# Side-chain changes in a minibinder against an IPExxxVDY family protein

The target was an IPExxxVDY family protein from Bacillales, possibly a single domain of it. Its site was a surface of helices and loops mixing hydrophobic and charged side chains, and the binder was a 64-residue, three-helix miniprotein. All structures and binding outcomes here were predicted computationally, and none was measured.

Target sequence: MLNASEIYSSIDNFFNKFDMEKTIDSRCEHIDCYYIDSNKEKYIFACKVFENKHELFAEWELAQDQDIALYMQSELFPRNDIRWDIYYLLIYIGEDEFGIDEYYNIEKDRFCCKKYVIKARTEQECIDNFNFKLPLTSNFYQLDKLSNLITDEEFFQELRKKVTFNKDILSDKVLSDLFVHKNELIDRLKGD

Starting binder sequence: SSPNFSPRTARRLIQHFNDLTEAITGEPPPHDDAALYRMSPDELLDEAARAVDRFQEALARRLA

The predicted pose of the binder on its target:
Amino acid sequence: MLNASEIYSSIDNFFNKFDMEKTIDSRCEHIDCYYIDSNKEKYIFACKVFENKHELFAEWELAQDQDIALYMQSELFPRNDIRWDIYYLLIYIGEDEFGIDEYYNIEKDRFCCKKYVIKARTEQECIDNFNFKLPLTSNFYQLDKLSNLITDEEFFQELRKKVTFNKDILSDKVLSDLFVHKNELIDRLKGD
Amino acid sequence: SSPNFSPRTARRLIQHFNDLTEAITGEPPPHDDAALYRMSPDELLDEAARAVDRFQEALARRLA
Repeated sequence: MLNASEIYSSIDNFFNKFDMEKTIDSRCEHIDCYYIDSNKEKYIFACKVFENKHELFAEWELAQDQDIALYMQSELFPRNDIRWDIYYLLIYIGEDEFGIDEYYNIEKDRFCCKKYVIKARTEQECIDNFNFKLPLTSNFYQLDKLSNLITDEEFFQELRKKVTFNKDILSDKVLSDLFVHKNELIDRLKGD
Repeated sequence: SSPNFSPRTARRLIQHFNDLTEAITGEPPPHDDAALYRMSPDELLDEAARAVDRFQEALARRLA
């Protein structure tokens, strides 16, 4: 059976190919580490290894809520837009099978970050899943890199023409306020 | 400063508005993330406009 040290050796090698630096931050009490480009401009990949299915389903939200939302997004990168490009990789090294609905519900959760459940019974299976799912190497990412048809300014100008409600929501100030406070707004809008 | 609207930035904008709308309505967004990565820039532009309009409509209904 694979152990966490063995899998992180392969994961480190994968991210090194994309110039992503591994960070182990003592204030991140629940994730194992995160990988970030040195210029802090592309992506953050927060990683946690889970050894069994019960542990994964019982504990994945705690790491998201405390380390990613409350610490990384709110305190560590409060003014850097990279805080909105966080991928939380739930690396499962156990032997239990998942129903497709079980891990899909985790992966479709939109709170704070994008989630991927990565089955990693072998090092190769983990890397295969990274190549398929992650934005760096997926076929989806390659298509994205080829679709540079307009500048960001032209995209924004065209977006304003297509929005039928109040266009003022698309001003720099309003968008910035909405996105800076998104997690707090989600909490208030869901509950009272 | 002006927001960046590349394909990556467009997907981020869509995801943010979809997250806010789901918080209001309790209904999931119309697309999963994989679908957004398959959209052309023109499709992303149209989807971004729909995501913004859905949010404003949901918010207006909540505040009515």

Each trial modified the parent sequence, the best design up to that point. Residues cited with numbers above 64 belong to the target, and all others to the binder.

## 1. Trial E22S/L45Y

Variant E22S/L45Y was predicted to bind about as well as the parent sequence, which was kept. Glu22 in helix 1 had only grazed target Arg110, and serine made no lasting contact. In helix 3, Tyr45 preserved leucine's packing against Phe155, Leu159 and Lys162 and hydrogen-bonded to the Glu158 backbone. The binder shifted, with gains and losses that apparently balanced.

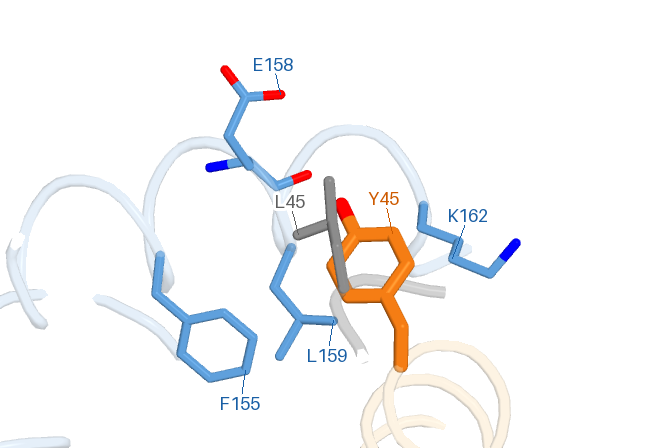
L45Y beside target Phe155, Glu158, Leu159 and Lys162, with the old side chain gray, the new one orange and target residues blue. Only one of the repeated predictions is pictured each time, with dashes for its possible hydrogen bonds; a bond that most other predictions lack is treated as absent in the text.

## 2. Trial L13V

When L13V was introduced, predicted binding improved greatly, and the variant became the parent sequence. Leu13 in helix 1 had scarcely reached target Leu159 and Phe179, whereas valine packed against Phe155 and Phe156. The shorter side chain may have let the helix settle better, since binder Ser6, Arg8 and Arg11 also gained contacts.

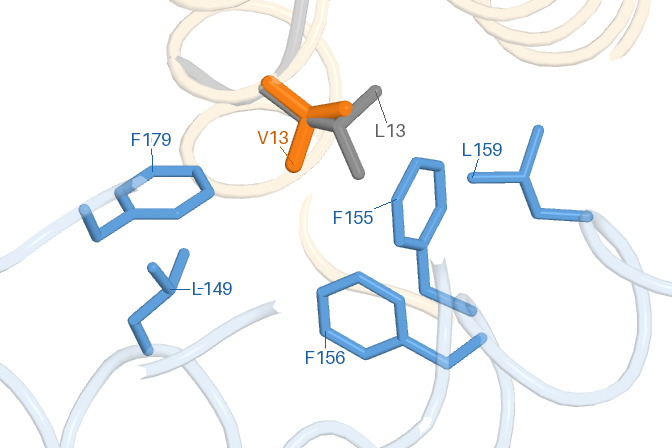
L13V near target Phe155, Phe156, Leu159 and Phe179, with the old binder overlaid on the new pose.

## 3. Trial P3L/D19E/Y37L

For P3L/D19E/Y37L, the predicted verdict was an impaired binder. Leu3 in the N-terminal loop reached target Glu158, and Glu19 in helix 1 kept aspartate's salt bridge to Lys182. In helix 2, Tyr37 had packed against Ala69, Leu70 and Phe111 and hydrogen-bonded to Gln73, while leucine touched only Ala69. This loss may have contributed, but no change was isolated.

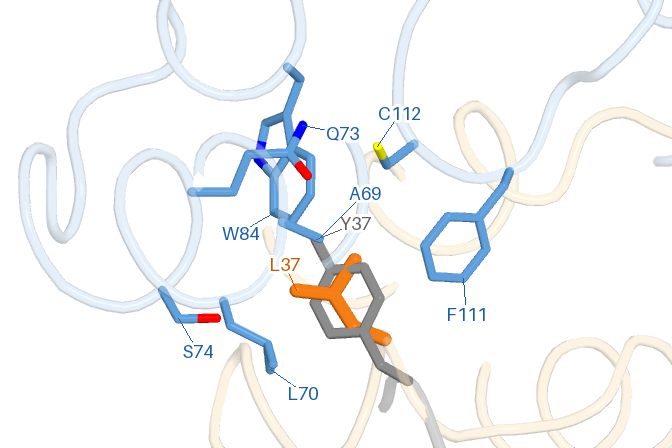
Y37L among target Ala69, Leu70, Gln73 and Phe111.

## 4. Trial F5M/E22D/Q56N

Variant F5M/E22D/Q56N behaved in the prediction as a compromised binder. Loop residue 5 left target Phe155 for Thr151 and Asp152, and the shorter Asp22 lost glutamate's salt bridge to Arg79. Asn56 in helix 3 still packed against Phe165, Asn166 and Ile169, with rearranged hydrogen bonds. The lost aromatic packing and ion pair were plausible causes, though the pose also moved.

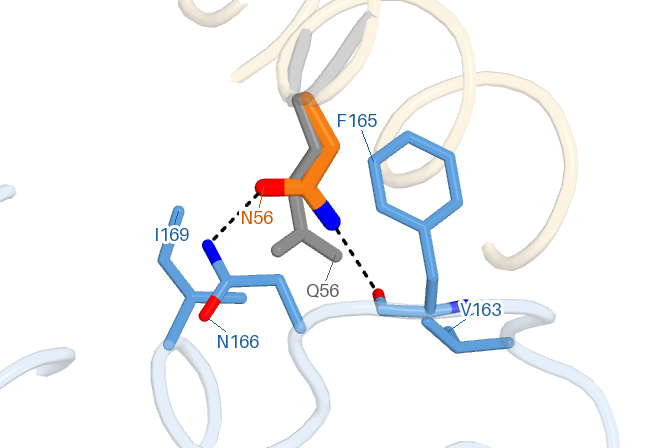
Q56N near target Phe165, Asn166 and Ile169, with the old binder overlaid on the new pose.

## 5. Trial Q15W/A48L/L59I

With Q15W/A48L/L59I, predicted binding declined sharply, and no reliable complex emerged. Gln15 in helix 1 had hydrogen-bonded to target Arg83 and packed against Trp84. In helix 3, Ala48 had rested on Phe155, while Leu59 only brushed Leu189. Added bulk at 15 or 48 may have crowded the interface.

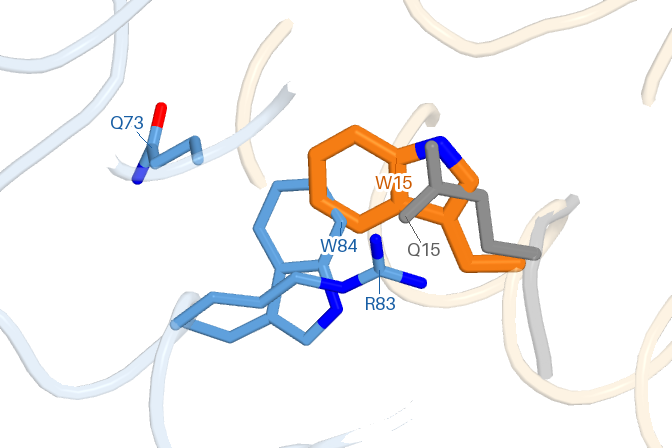
Q15W near target Gln73, Arg83 and Trp84, with the variant overlaid on the earlier pose.

## 6. Trial D19E/R62W

The predicted verdict on D19E/R62W was an improved binder, and both changes were carried forward. Asp19 had paired with target Lys182, close to the like-charged Asp81. The longer glutamate bridged both Lys182 and Arg83 and packed against Arg79. At the end of helix 3, Trp62 kept the hydrogen bond to the Leu189 backbone and added packing on that residue. Either change could have helped.

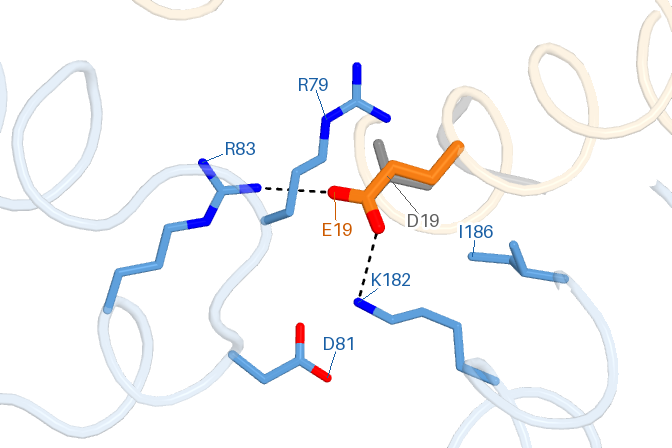
D19E among target Arg79, Asp81, Arg83 and Lys182.

## 7. Trial L20I/D53W/E57M

Variant L20I/D53W/E57M was modelled as a severely compromised binder. Ile20 in helix 1 extended leucine's contact with target Leu185 to Leu178 and Lys182. In helix 3, Asp53 had packed along the Val163–Phe165 loop, hydrogen-bonding to Thr164 and the loop backbone, and Glu57 had lain against Phe165. Neither replacement held a steady contact, so release of this loop probably outweighed the new packing.

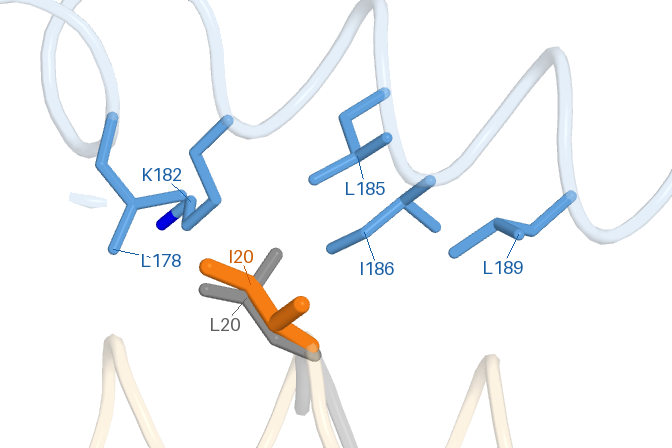
L20I beside target Leu178, Lys182 and Leu185.

## 8. Trial P7R/H16L

When P7R/H16L was introduced, predicted binding declined and the binder shifted. Pro7, at the start of helix 1, had packed against target Phe111, which arginine did not engage. Leu16 preserved histidine's packing on Leu178, Phe179 and Lys182, but its nonpolar side chain could not supply the hydrogen bond to the Leu178 backbone. Either loss may have mattered.

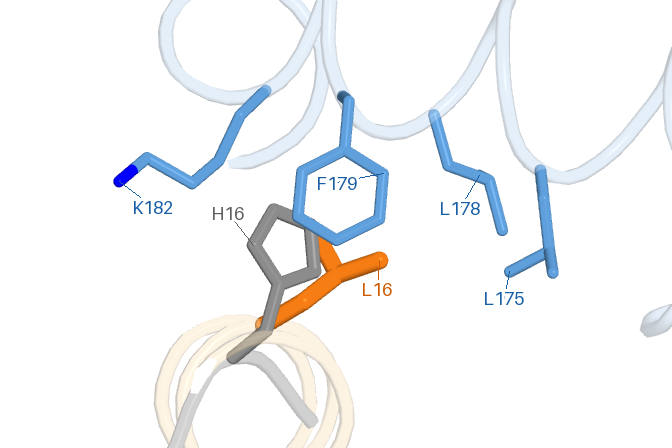
H16L beside target Leu178, Phe179 and Lys182.

## 9. Trial F5Y/D33A/D53E

For F5Y/D33A/D53E, the prediction was a greatly impaired binder. Tyr5 stayed on target Phe155 and reached Glu158, while Ala33 in helix 2 gave up aspartate's salt bridge to Arg83. Glu53 touched only Val163 and lost the hydrogen bonds to the loop, suggesting that the right charge was insufficient at the wrong length.

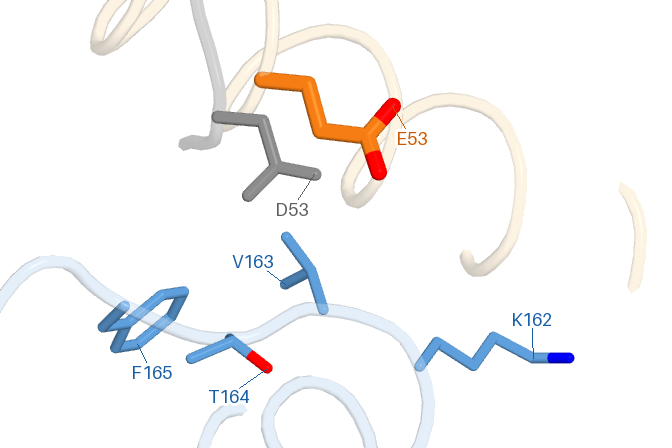
D53E beside target Val163, Thr164 and Phe165.

## 10. Trial E57I

Variant E57I behaved as a compromised binder in the model. Isoleucine packed against target Phe165 as glutamate had, but binder Asp53, one turn away, lost its Val163 contact and its hydrogen bond to the Phe165 backbone. The cost therefore seemed indirect.

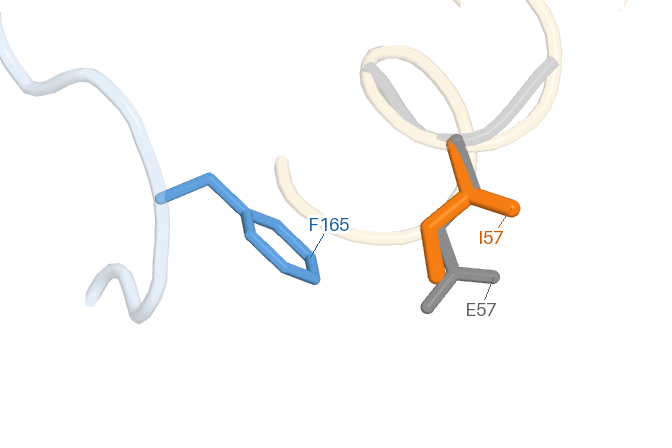
E57I beside target Phe165.

## 11. Trial F5H/E19L

With F5H/E19L, predicted binding fell steeply, and the binder could not be placed with confidence. Histidine put a more polar ring where Phe5 had met target Phe155, and leucine removed the charge that had paired with Arg83 and Lys182. Their separate effects were unresolved.

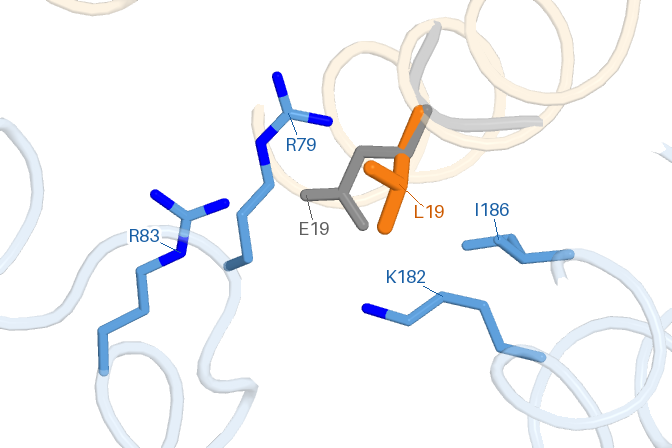
E19L near target Arg79, Arg83 and Lys182, with the variant overlaid on the earlier pose.

## 12. Trial S6E

The computed verdict on S6E was a greatly impaired binder. Ser6, just before helix 1, had hydrogen-bonded to the backbone of target Arg110 and, through its own backbone, to Asp152. Glutamate lost the former bond and brought a negative charge close to Asp152, making repulsion a likely cause.

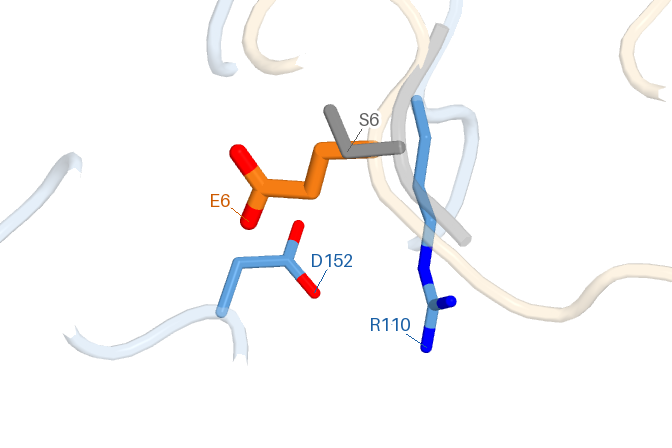
S6E beside target Arg110 and Asp152.

## 13. Trial D53S

Variant D53S was predicted to be a severely compromised binder. Serine only skimmed target Val163 and made none of aspartate's hydrogen bonds to the loop. This single change showed the importance of Asp53, whose carboxylate appeared to reach partners that a short hydroxyl could not.

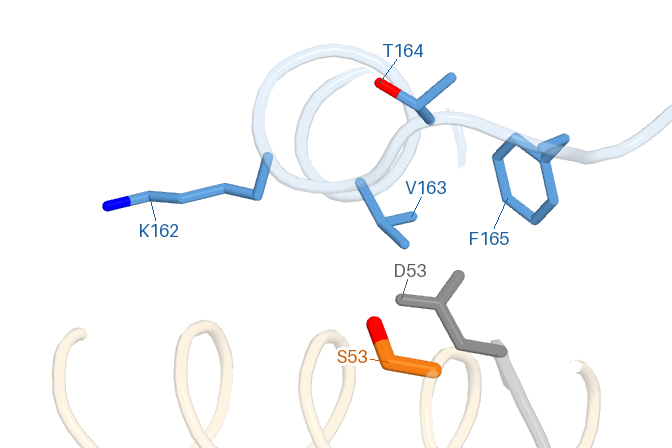
D53S beside target Val163, Thr164 and Phe165.

## 14. Trial A10E/D53E

When A10E/D53E was introduced, predicted binding declined sharply, leaving no trustworthy pose. Ala10 in helix 1 had packed against target Phe155, an unpromising neighbour for a larger, charged group. Asp53 and its loop contacts were also replaced, so the cost of A10E itself remained uncertain.

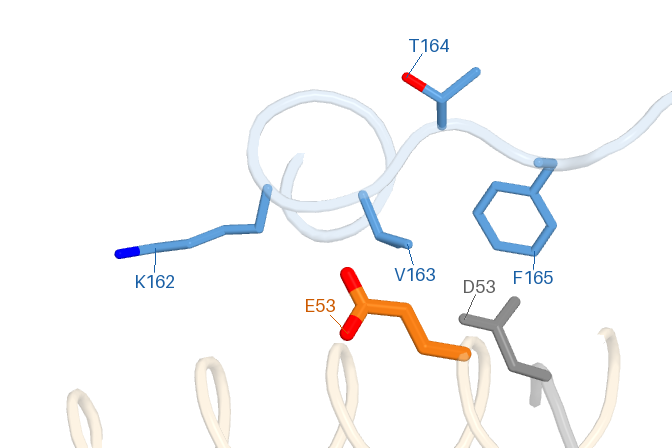
D53E near target Lys162, Val163, Thr164 and Phe165.

## 15. Trial P3L/R8W/Y37L

For P3L/R8W/Y37L, the predicted verdict was an improved binder, which became the parent sequence. Trp8 in helix 1 gave up arginine's salt bridge to target Asp85 but kept its contacts with Trp84 and Cys112. It added packing on Arg110, Asn148 and Leu149, and backbone hydrogen bonds with Arg110 and Phe111. Leu3 touched Glu158 as proline had, and Leu37 this time retained Ala69, Leu70 and Phe111, losing the Gln73 hydrogen bond. The broad indole was the likeliest source of the gain, though it was not tested alone.

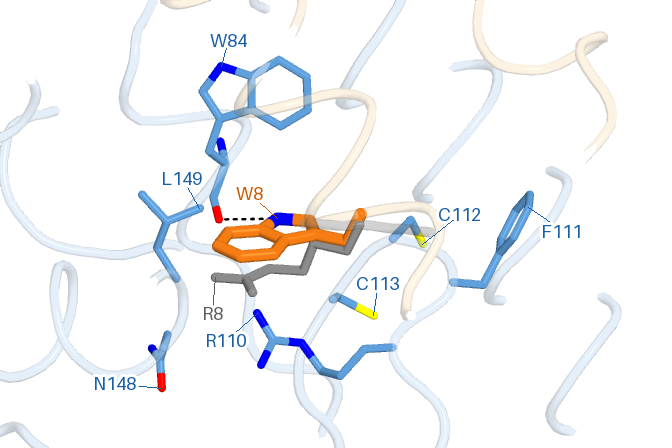
R8W among target Trp84, Arg110, Phe111, Cys112, Asn148 and Leu149.

## 16. Trial D33E/L45M/D53E

Variant D33E/L45M/D53E was modelled as a severely compromised binder. Glu33 kept the salt bridge to target Arg83 and added packing, while Met45 reproduced leucine's contacts. Glu53 again touched only Val163, making the lost loop hydrogen bonds the probable cause.

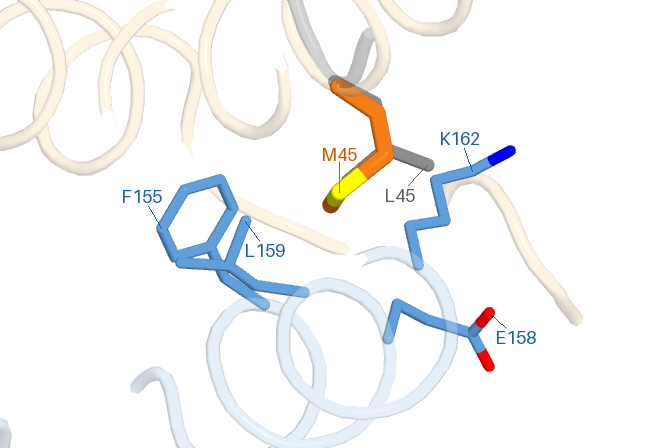
L45M beside target Phe155, Glu158, Leu159 and Lys162.

## 17. Trial A48P

With A48P, predicted binding dropped heavily, and no dependable pose was found. Proline lacks the amide hydrogen needed within a helix, so it probably distorted helix 3 where alanine had rested on target Phe155.

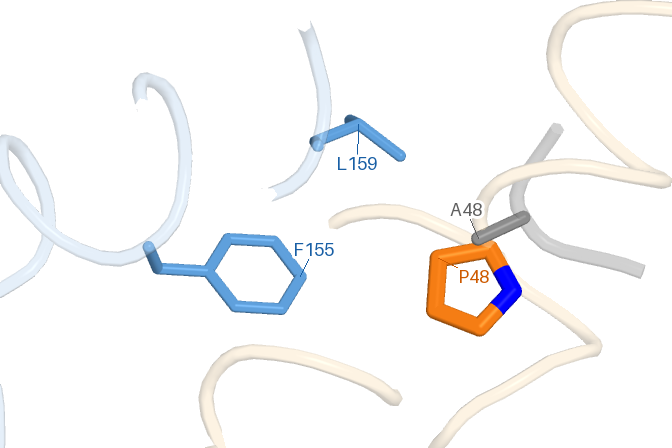
A48P near target Phe155 and Leu159.

## What the predictions favored

The best design combined P3L/R8W/L13V/D19E/Y37L/R62W. It had a confidently modelled interface and was predicted to bind far better than the starting binder.

Final binder sequence: SSLNFSPWTARRVIQHFNELTEAITGEPPPHDDAALLRMSPDELLDEAARAVDRFQEALARWLA

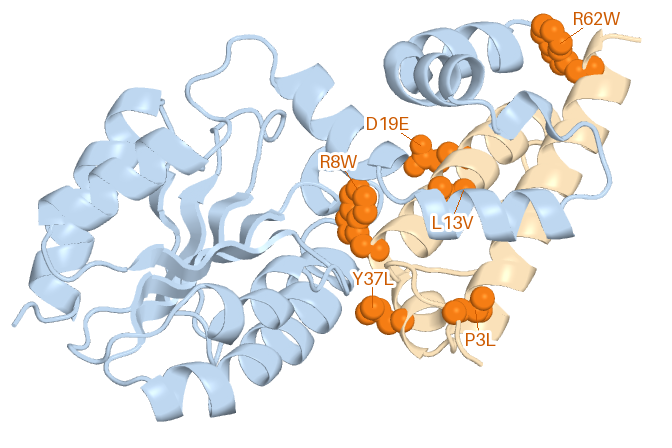
The final complex, with the target pale blue, the binder pale orange and side chains differing from the start as orange spheres.

The predictions favored compact hydrophobic side chains around target Phe155, most clearly binder Val13, supported by Phe5, Ala10, Leu45 and Ala48. They also favored Asp53 against the Val163–Phe165 loop, Glu57 beside it and Ser6 near Asp152. Combined changes gave less direct support to tryptophan at 8, beside Trp84 and Leu149, tryptophan at 62, against Leu189, and glutamate at 19, facing Lys182.

The predictions disfavored glutamate at 6, isoleucine at 57, proline at 48 and every replacement tried for Asp53. Overall, they favored aromatic bulk where the target appeared to offer room, small side chains where it did not, and polar groups of the right length to reach their partners.